# A two-helix minibinder against a Phytophthora parasitica RxLR effector

The starting design was a 69-residue minibinder whose two helices lay against a mostly helical face of its target, an RxLR effector protein from Phytophthora parasitica.

Target sequence: MRIKSWVKAKKTDDYVLTKLKLNELSDIALMEHAKFKIFEQFKIAGWLKEQATTTKAWKDLGLDRLSVAEVLEAAAFSTYVQYVLALNEKAKKIDFHNWKTLLGGGSETEFLVKVTTLVRKGRGITDLKLMVGSGSRSLEQEHNSIESPFVT

Starting design: NKEEEKEKKIKSMFKIVRKIMKGLRKLDEAEESGGGSEEEIEAIEELIRELMEQLEELLEELEEFLEEQ

Predicted starting complex, target first:
Amino acid sequence: MRIKSWVKAKKTDDYVLTKLKLNELSDIALMEHAKFKIFEQFKIAGWLKEQATTTKAWKDLGLDRLSVAEVLEAAAFSTYVQYVLALNEKAKKIDFHNWKTLLGGGSETEFLVKVTTLVRKGRGITDLKLMVGSGSRSLEQEHNSIESPFVT
Amino acid sequence: NKEEEKEKKIKSMFKIVRKIMKGLRKLDEAEESGGGSEEEIEAIEELIRELMEQLEELLEELEEFLEEQ
């Protein structure tokens, strides 16, 4: 499968977009293109291989500059959701400690989005517990700084 | 007015998420060395499920609100 070989060879985003003939599309045309899902799968596979945190994926996708309402409408949101679900599935398996750390943390906005994502996808209490280690303490302790997660 | 309604919904979602996280922490404590009763654990789980339903409802309302703009 080409995605696995691109990840193994550490191909850049630009290389992959060019091979898919997506490299000169506007953001709207790119996200509506049939092959955009292949690019998303490449990003997710790369993040899984490097064991990227959900916060790294959030920043890579530019979501850290958006409000909650803007995130919910962003096309890149779908890619983030897919990564959160992939990590959630991995965290249920043998390599539990490492994968759970990758799900936790982040701004209050990112955390709200992660929790609502799992709830919306029909995930239960067990799945949410995998996400809440150090993150849940941060959220409780940051009650006084409600705005601080919103960085431009 | 519409901006105030949007902000209210978002603030409510944050409050619910914080309650869910607090509930999950209490559940973890009750299940571990605390030896919480089955009744206590069930009650905490029920509370968390109610909060999860509320969160989903708020998310749907927010999404509908955003689509109408």
């Amino acid at each position: 499968m080409r995605i696995k070989s691109w990840v193994k060879a550490k191909k850049t985003d630009d290389y992959v977009l060019t091979k898919l003939k997506l490299n000169e599309l506007s953001d709207i045309a790119l996200m509506e293109h049939a092959k955009f899902k292949i690019f998303e799968q490449f990003k997710i596979a790369g993040w899984l291989k490097e064991q990227a945190t959900t916060t790294k994926a959030w920043k890579d996708l530019g979501l850290d500059r958006l409000s909650v309402a803007e995130v919910l409408e962003a096309a890149a949101f779908s890619t983030y959701v897919q990564y959160v679900l992939a990590l959630n599935e991995k965290a249920k398996k043998i390599d539990f400690h490492n994968w759970k750390t990758l799900l936790g943390g982040g701004s209050e906005t990112e955390f709200l989005v992660k929790v609502t994502t799992l709830v919306r996808k029909g995930r239960g209490i067990t799945d949410l517990k995998l996400m809440v280690g150090s993150g849940s303490r941060s959220l409780e302790q940051e009650h006084n700084s409600i705005e601080s997660p919103f960085v431009t | 007015n519409k901006e105030e309604e949007k902000e209210k919904k978002i603030k409510s979602m944050f409050k619910i998420v914080r309650k869910i996280m607090k509930g999950l922490r209490k559940l973890d404590e009750a299940e571990e060395s605390g030896g919480g009763s089955e009744e206590e654990i069930e009650a905490i789980e029920e509370l968390i499920r109610e909060l999860m339903e509320q969160l989903e409802e708020l998310l749907e309302e927010l999404e509908e609100f955003l689509e109408e703009q």

The binder's first helix rested Phe14, Val17, Met21 and Leu24 on a nonpolar strip that included the target's Phe111, Leu112, Leu128 and Val132. Its second helix ran from the target's Ile125 past Val119 and Arg120 to Leu72. All structures here were models, and every binding outcome was predicted from them rather than measured.

## Around the target's Ile125 and Val119

The first candidate put lysine in place of the binder's Arg49, and the prediction hardly moved. Both long, positive side chains lay against the target's Ile125, so their hydrocarbon stems seemed interchangeable.

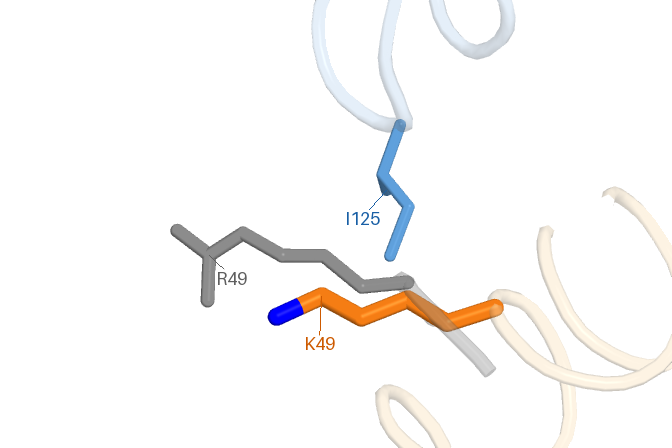
Lysine in place of Arg49 beside the target's Ile125, with the old side chain gray, the new one orange and target residues blue. Only one of the repeated predictions is pictured each time, with dashes for its possible hydrogen bonds; the text counts only contacts that most of the models share.

Isoleucine in place of Leu27, asparagine in place of Arg49 and phenylalanine in place of Glu56 together came out level in the prediction. Ile27 still met the target's Lys129, which gained a salt bridge to the binder's Glu45. Asn49 nearly lost the target's Ile125, while Phe56 settled onto its Val119 and Arg120. Gains and losses may have cancelled.

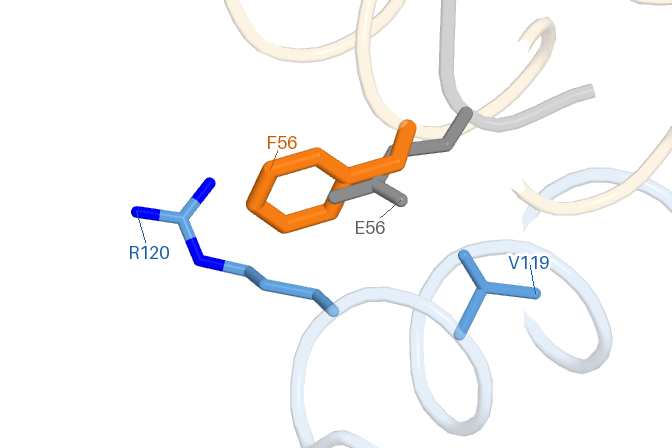
Phenylalanine in place of Glu56, with the target's Val119 and Arg120.

Valine in place of Ile10, lysine in place of Phe14 and glutamate in place of Leu55 were jointly predicted to be harmless. Val10 stayed on the target's Val68. Lys14 gave up Val68 and Thr109 but formed a salt bridge with the target's Glu108, and Glu55 traded the target's Val119 for a hydrogen bond to Thr116. Polar contacts perhaps compensated for lost packing. The starting design remained the best design so far.

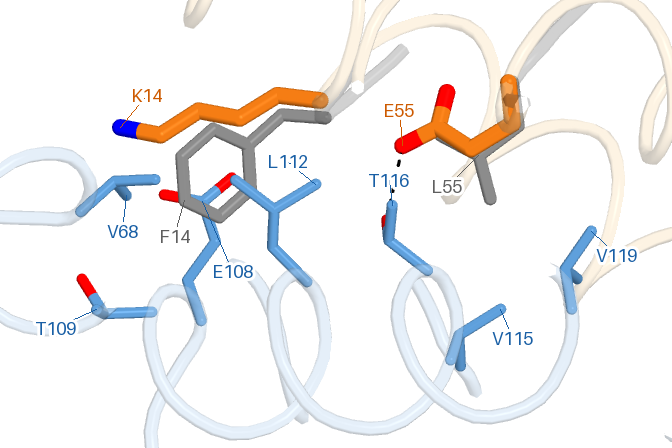
Lysine in place of Phe14 and glutamate in place of Leu55, with target residues including Glu108, Leu112, Thr116 and Val119.

## Along the target's nonpolar strip and Leu72

With arginine in place of Leu24, tyrosine in place of Leu59 and isoleucine in place of Leu62, the modelled interface deteriorated sharply. No reliable binding arrangement emerged, so there were no new contacts to read. Leu24 had sat on the target's Leu128 and Val132, and the other two leucines on its Leu72. A charge on that nonpolar strip was a plausible problem, though not isolated.

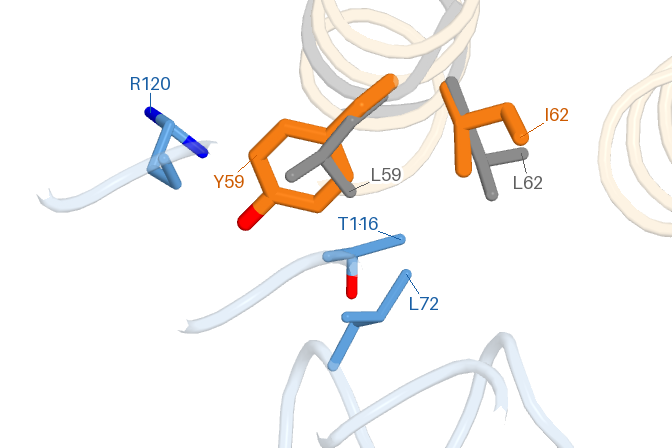
Tyrosine in place of Leu59 and isoleucine in place of Leu62, overlaid on the earlier pose, with the target's Leu72, Thr116 and Arg120.

The next candidate had asparagine in place of Leu24, isoleucine in place of Arg25 and aspartate in place of Glu56. It was far less likely to bind, by the model, and its placement was again uncertain. Arg25 and Glu56 had made little or no contact, so suspicion fell on losing the leucine for a polar amide.

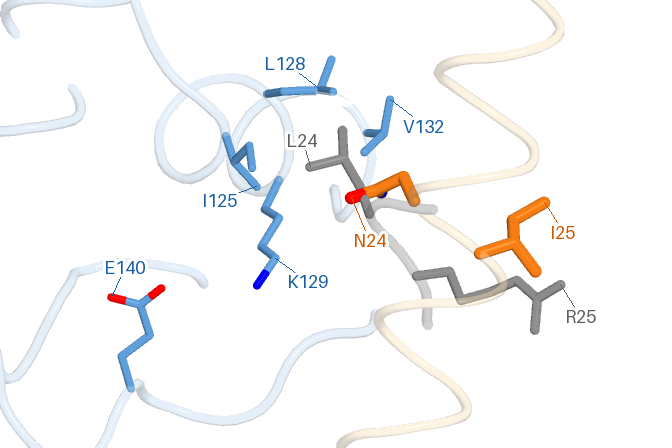
Asparagine in place of Leu24 and isoleucine in place of Arg25, with target residues including Leu128, Val132 and Glu140.

Tyrosine in place of Phe14 made no real difference to the prediction. The ring kept its neighbors on the target, and the hydroxyl added a hydrogen bond to Thr109 there. Such bonds can gain little, since both partners must give up water.

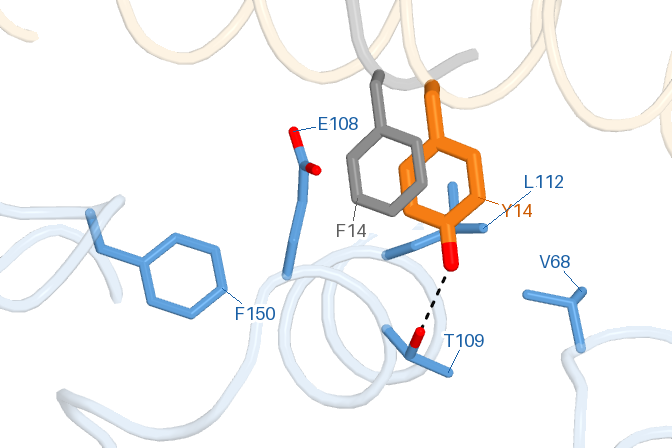
Tyrosine in place of Phe14, with target residues including Val68, Glu108, Thr109 and Leu112.

Aspartate in place of Arg18, proline in place of Leu24 and isoleucine in place of Leu27 were computed to be strongly unfavorable together, leaving no trustworthy pose. Arg18 had formed a salt bridge with the target's Glu108, which aspartate would repel, and proline tends to break helices. Either could have been responsible, while Ile27 had already appeared in a neutral candidate.

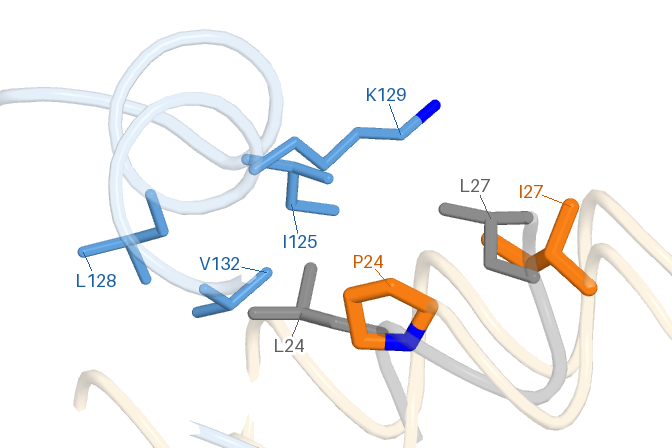
Proline in place of Leu24 and isoleucine in place of Leu27, overlaid on the earlier pose, with the target's Ile125, Leu128, Lys129 and Val132.

Tyrosine in place of Leu59, this time alone, came out ahead in the prediction and gave a new best design so far. It kept leucine's contacts with the target's Leu72 and Arg120 and also reached Thr116, so the larger ring probably covered this partly polar patch better. Elsewhere, the binder's Lys6 met the target's Ala69, and the binder's Glu60 paired with Arg120. Tyrosine by itself therefore could not explain the earlier collapse.

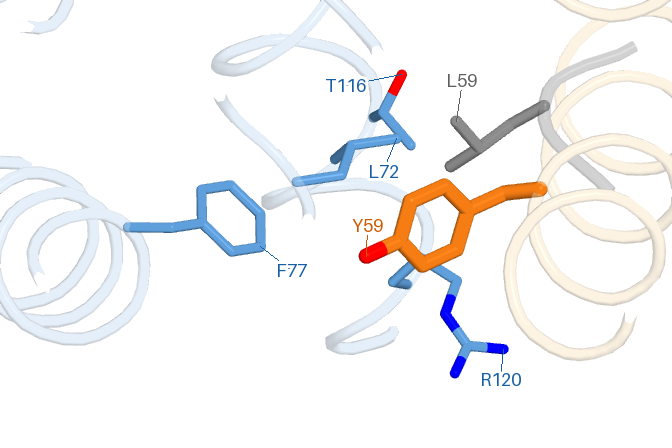
Tyrosine in place of Leu59, with the target's Leu72, Phe77, Thr116 and Arg120.

## The binder's first helix

Adding arginine in place of Phe14, methionine in place of Asp28 and alanine in place of Glu29 improved the modelled interface, and all three were carried forward. Arg14 left the target's Val68 but stayed against Glu108 and Leu112, hydrogen bonding to the Glu108 backbone and Thr109. Met28 lay on the target's Lys129 and Val132, where aspartate had made no lasting contact. Ala29, like the glutamate before it, stayed clear. The added nonpolar coverage was a plausible benefit, but no substitution was tested alone.

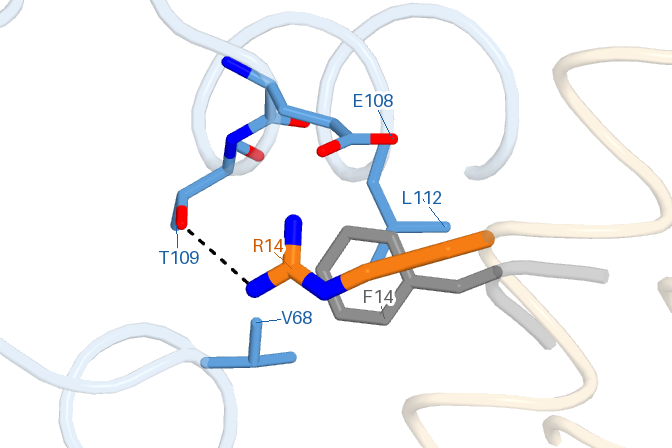
Arginine in place of Phe14, with the target's Val68, Glu108, Thr109 and Leu112.

Arginine in place of Lys22 was computed to be neutral and was not kept. Lysine had no stable partner, and arginine only grazed the target's Thr152.

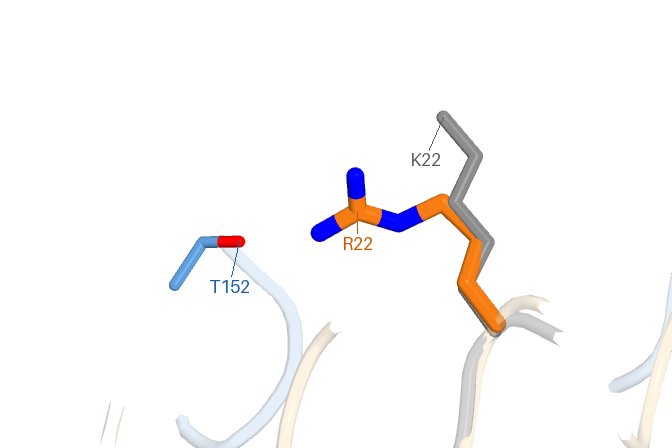
Arginine in place of Lys22, with the target's Thr152.

With asparagine in place of Arg14, the candidate tied in the prediction, so arginine stayed. Asparagine lost the hydrogen bonds but still touched the target's Glu108 and Leu112. This suggested that those bonds were dispensable, and that position 28 or 29 lay behind the earlier gain.

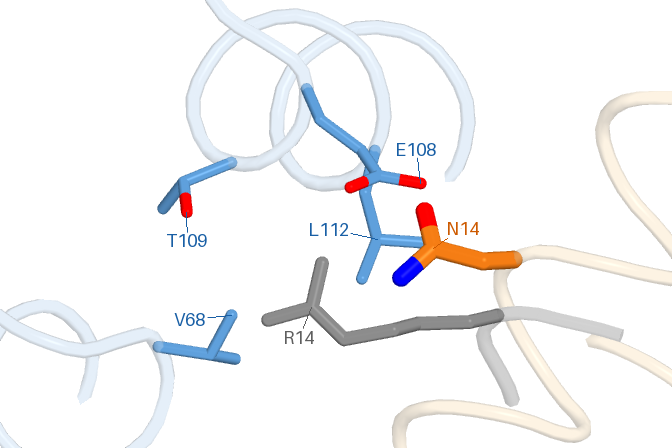
Asparagine in place of Arg14, with the target's Val68, Glu108, Thr109 and Leu112.

## From the target's Arg120 to Val132

Phenylalanine in place of Leu24 came out behind in the prediction. The ring reached the target's Ile125 and Lys129 as well as leucine's partners, Leu128 and Val132, so more contact did not mean a better fit. Together with the arginine, asparagine and proline candidates, this suggested a site needing both leucine's nonpolar character and its shape.

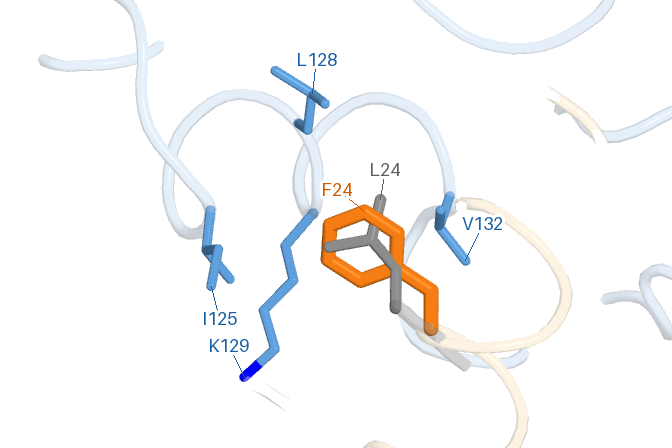
Phenylalanine in place of Leu24, with the target's Ile125, Leu128, Lys129 and Val132.

Tryptophan in place of Glu45 was predicted to be very harmful. It touched the target's Ile125 as glutamate had, but the binder's Arg49 lost its contact there. Crowding was possible, although the contacts did not explain so large a drop.

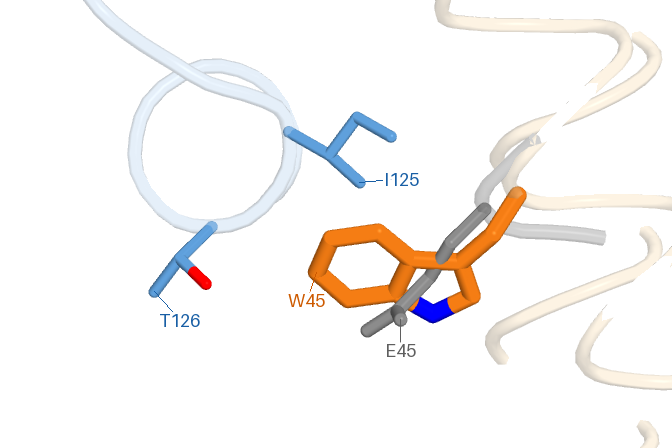
Tryptophan in place of Glu45, with the target's Ile125 and Thr126.

Leucine in place of Glu56 was computed to be favorable and joined the best design so far. Glutamate had only brushed the target's Val119 and Arg120, whereas leucine rested against Arg120, presumably along its hydrocarbon stem. The gain came even though the binder's Glu60 and Glu63 lost their salt bridges to Arg120, and its Arg14 lost the hydrogen bond to the target's Thr109. Phenylalanine had also packed here without a net gain, but alongside other substitutions.

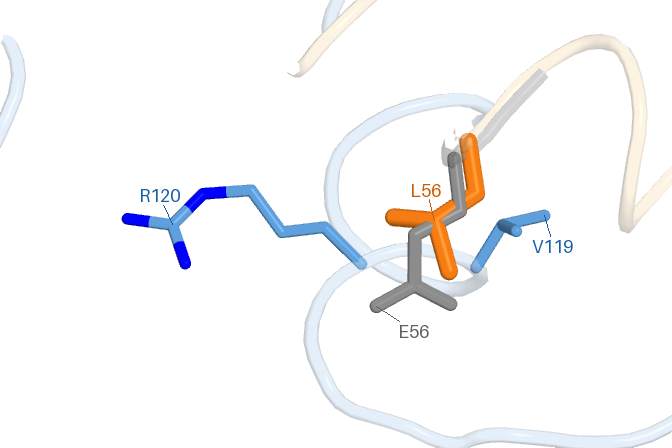
Leucine in place of Glu56, with the target's Val119 and Arg120.

## The edges of the interface

Glutamine in place of Lys11, threonine in place of Arg25 and tyrosine in place of Met28 made a candidate less likely to bind, by the model. Gln11 lost a faint contact with the target's Thr152. Arg25 had by now been lying against the target's Arg137, despite their like charges, and pairing with its Glu140; threonine lost both and only skimmed Val132. Tyr28 kept the target's Val132 but exchanged Lys129 for Gly133. The binder's Met21 also came off Val132, while its Arg14 regained the bond to Thr109. The losses around positions 25 and 28 seemed the likeliest causes.

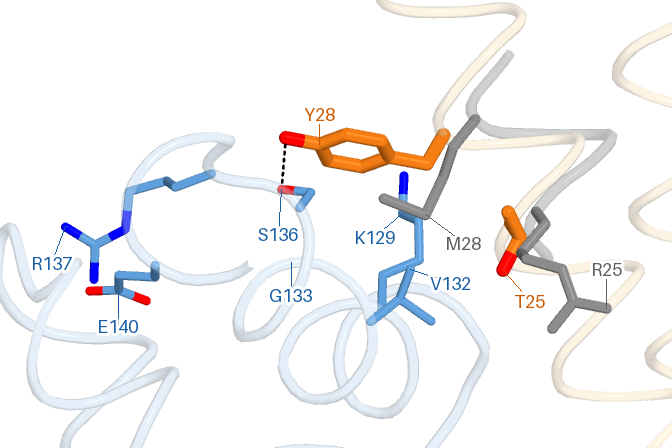
Tyrosine in place of Met28 and threonine in place of Arg25, with target residues including Lys129, Val132, Arg137 and Glu140.

Arginine in place of Lys11 left the prediction essentially unchanged and was dropped. The light touch on the target's Thr152 disappeared, apparently at no cost.

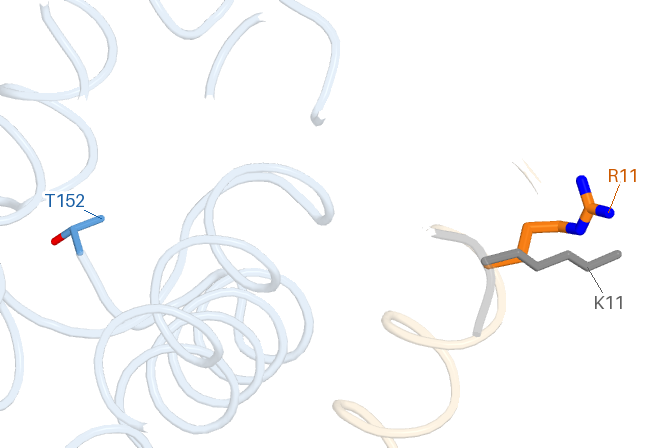
Arginine in place of Lys11, with the target's Thr152.

Methionine in place of Glu50 was predicted to be harmless, but was not adopted. Neither side chain had a steady contact with the target.

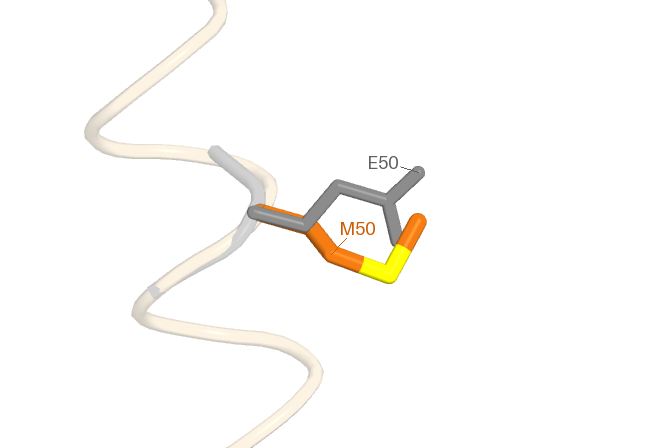
Methionine in place of Glu50, with no target residue near enough to draw.

## The whole interface

The best design overall carried Arg14, Met28, Ala29, Leu56 and Tyr59. It came out far ahead of the starting design in the prediction, with a confidently modelled interface.

Final design: NKEEEKEKKIKSMRKIVRKIMKGLRKLMAAEESGGGSEEEIEAIEELIRELMEQLLELYEELEEFLEEQ

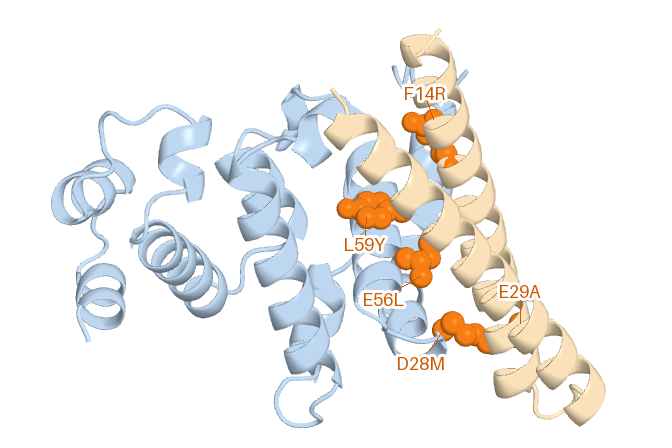
The final complex, with the target pale blue, the binder pale orange and the changed side chains as orange spheres.

The predictions favored continuous nonpolar coverage of this target. The binder's Val17, Met21, Leu24 and Met28 covered the strip from the target's Phe111 to Val132, with leucine preferred at 24. On the second helix, Ile48, Met52, Leu55, Leu62 and Leu66 lined the path from the target's Ile125 to Leu72, though several of these core positions were never varied. Around the target's Arg120, the models preferred leucine at binder position 56 and tyrosine at 59, which in the final complex also hydrogen bonded to that arginine.

Salt bridges bordered this core, with the binder's Arg14 and Arg18 meeting the target's Glu108, Arg25 meeting its Glu140 and Glu31 meeting its Lys129. Binder positions 11, 14, 22, 49 and 50 tolerated change. The predictions argued against phenylalanine at 24 and tryptophan at 45 and, less directly, against charged, polar or helix-breaking residues at 24.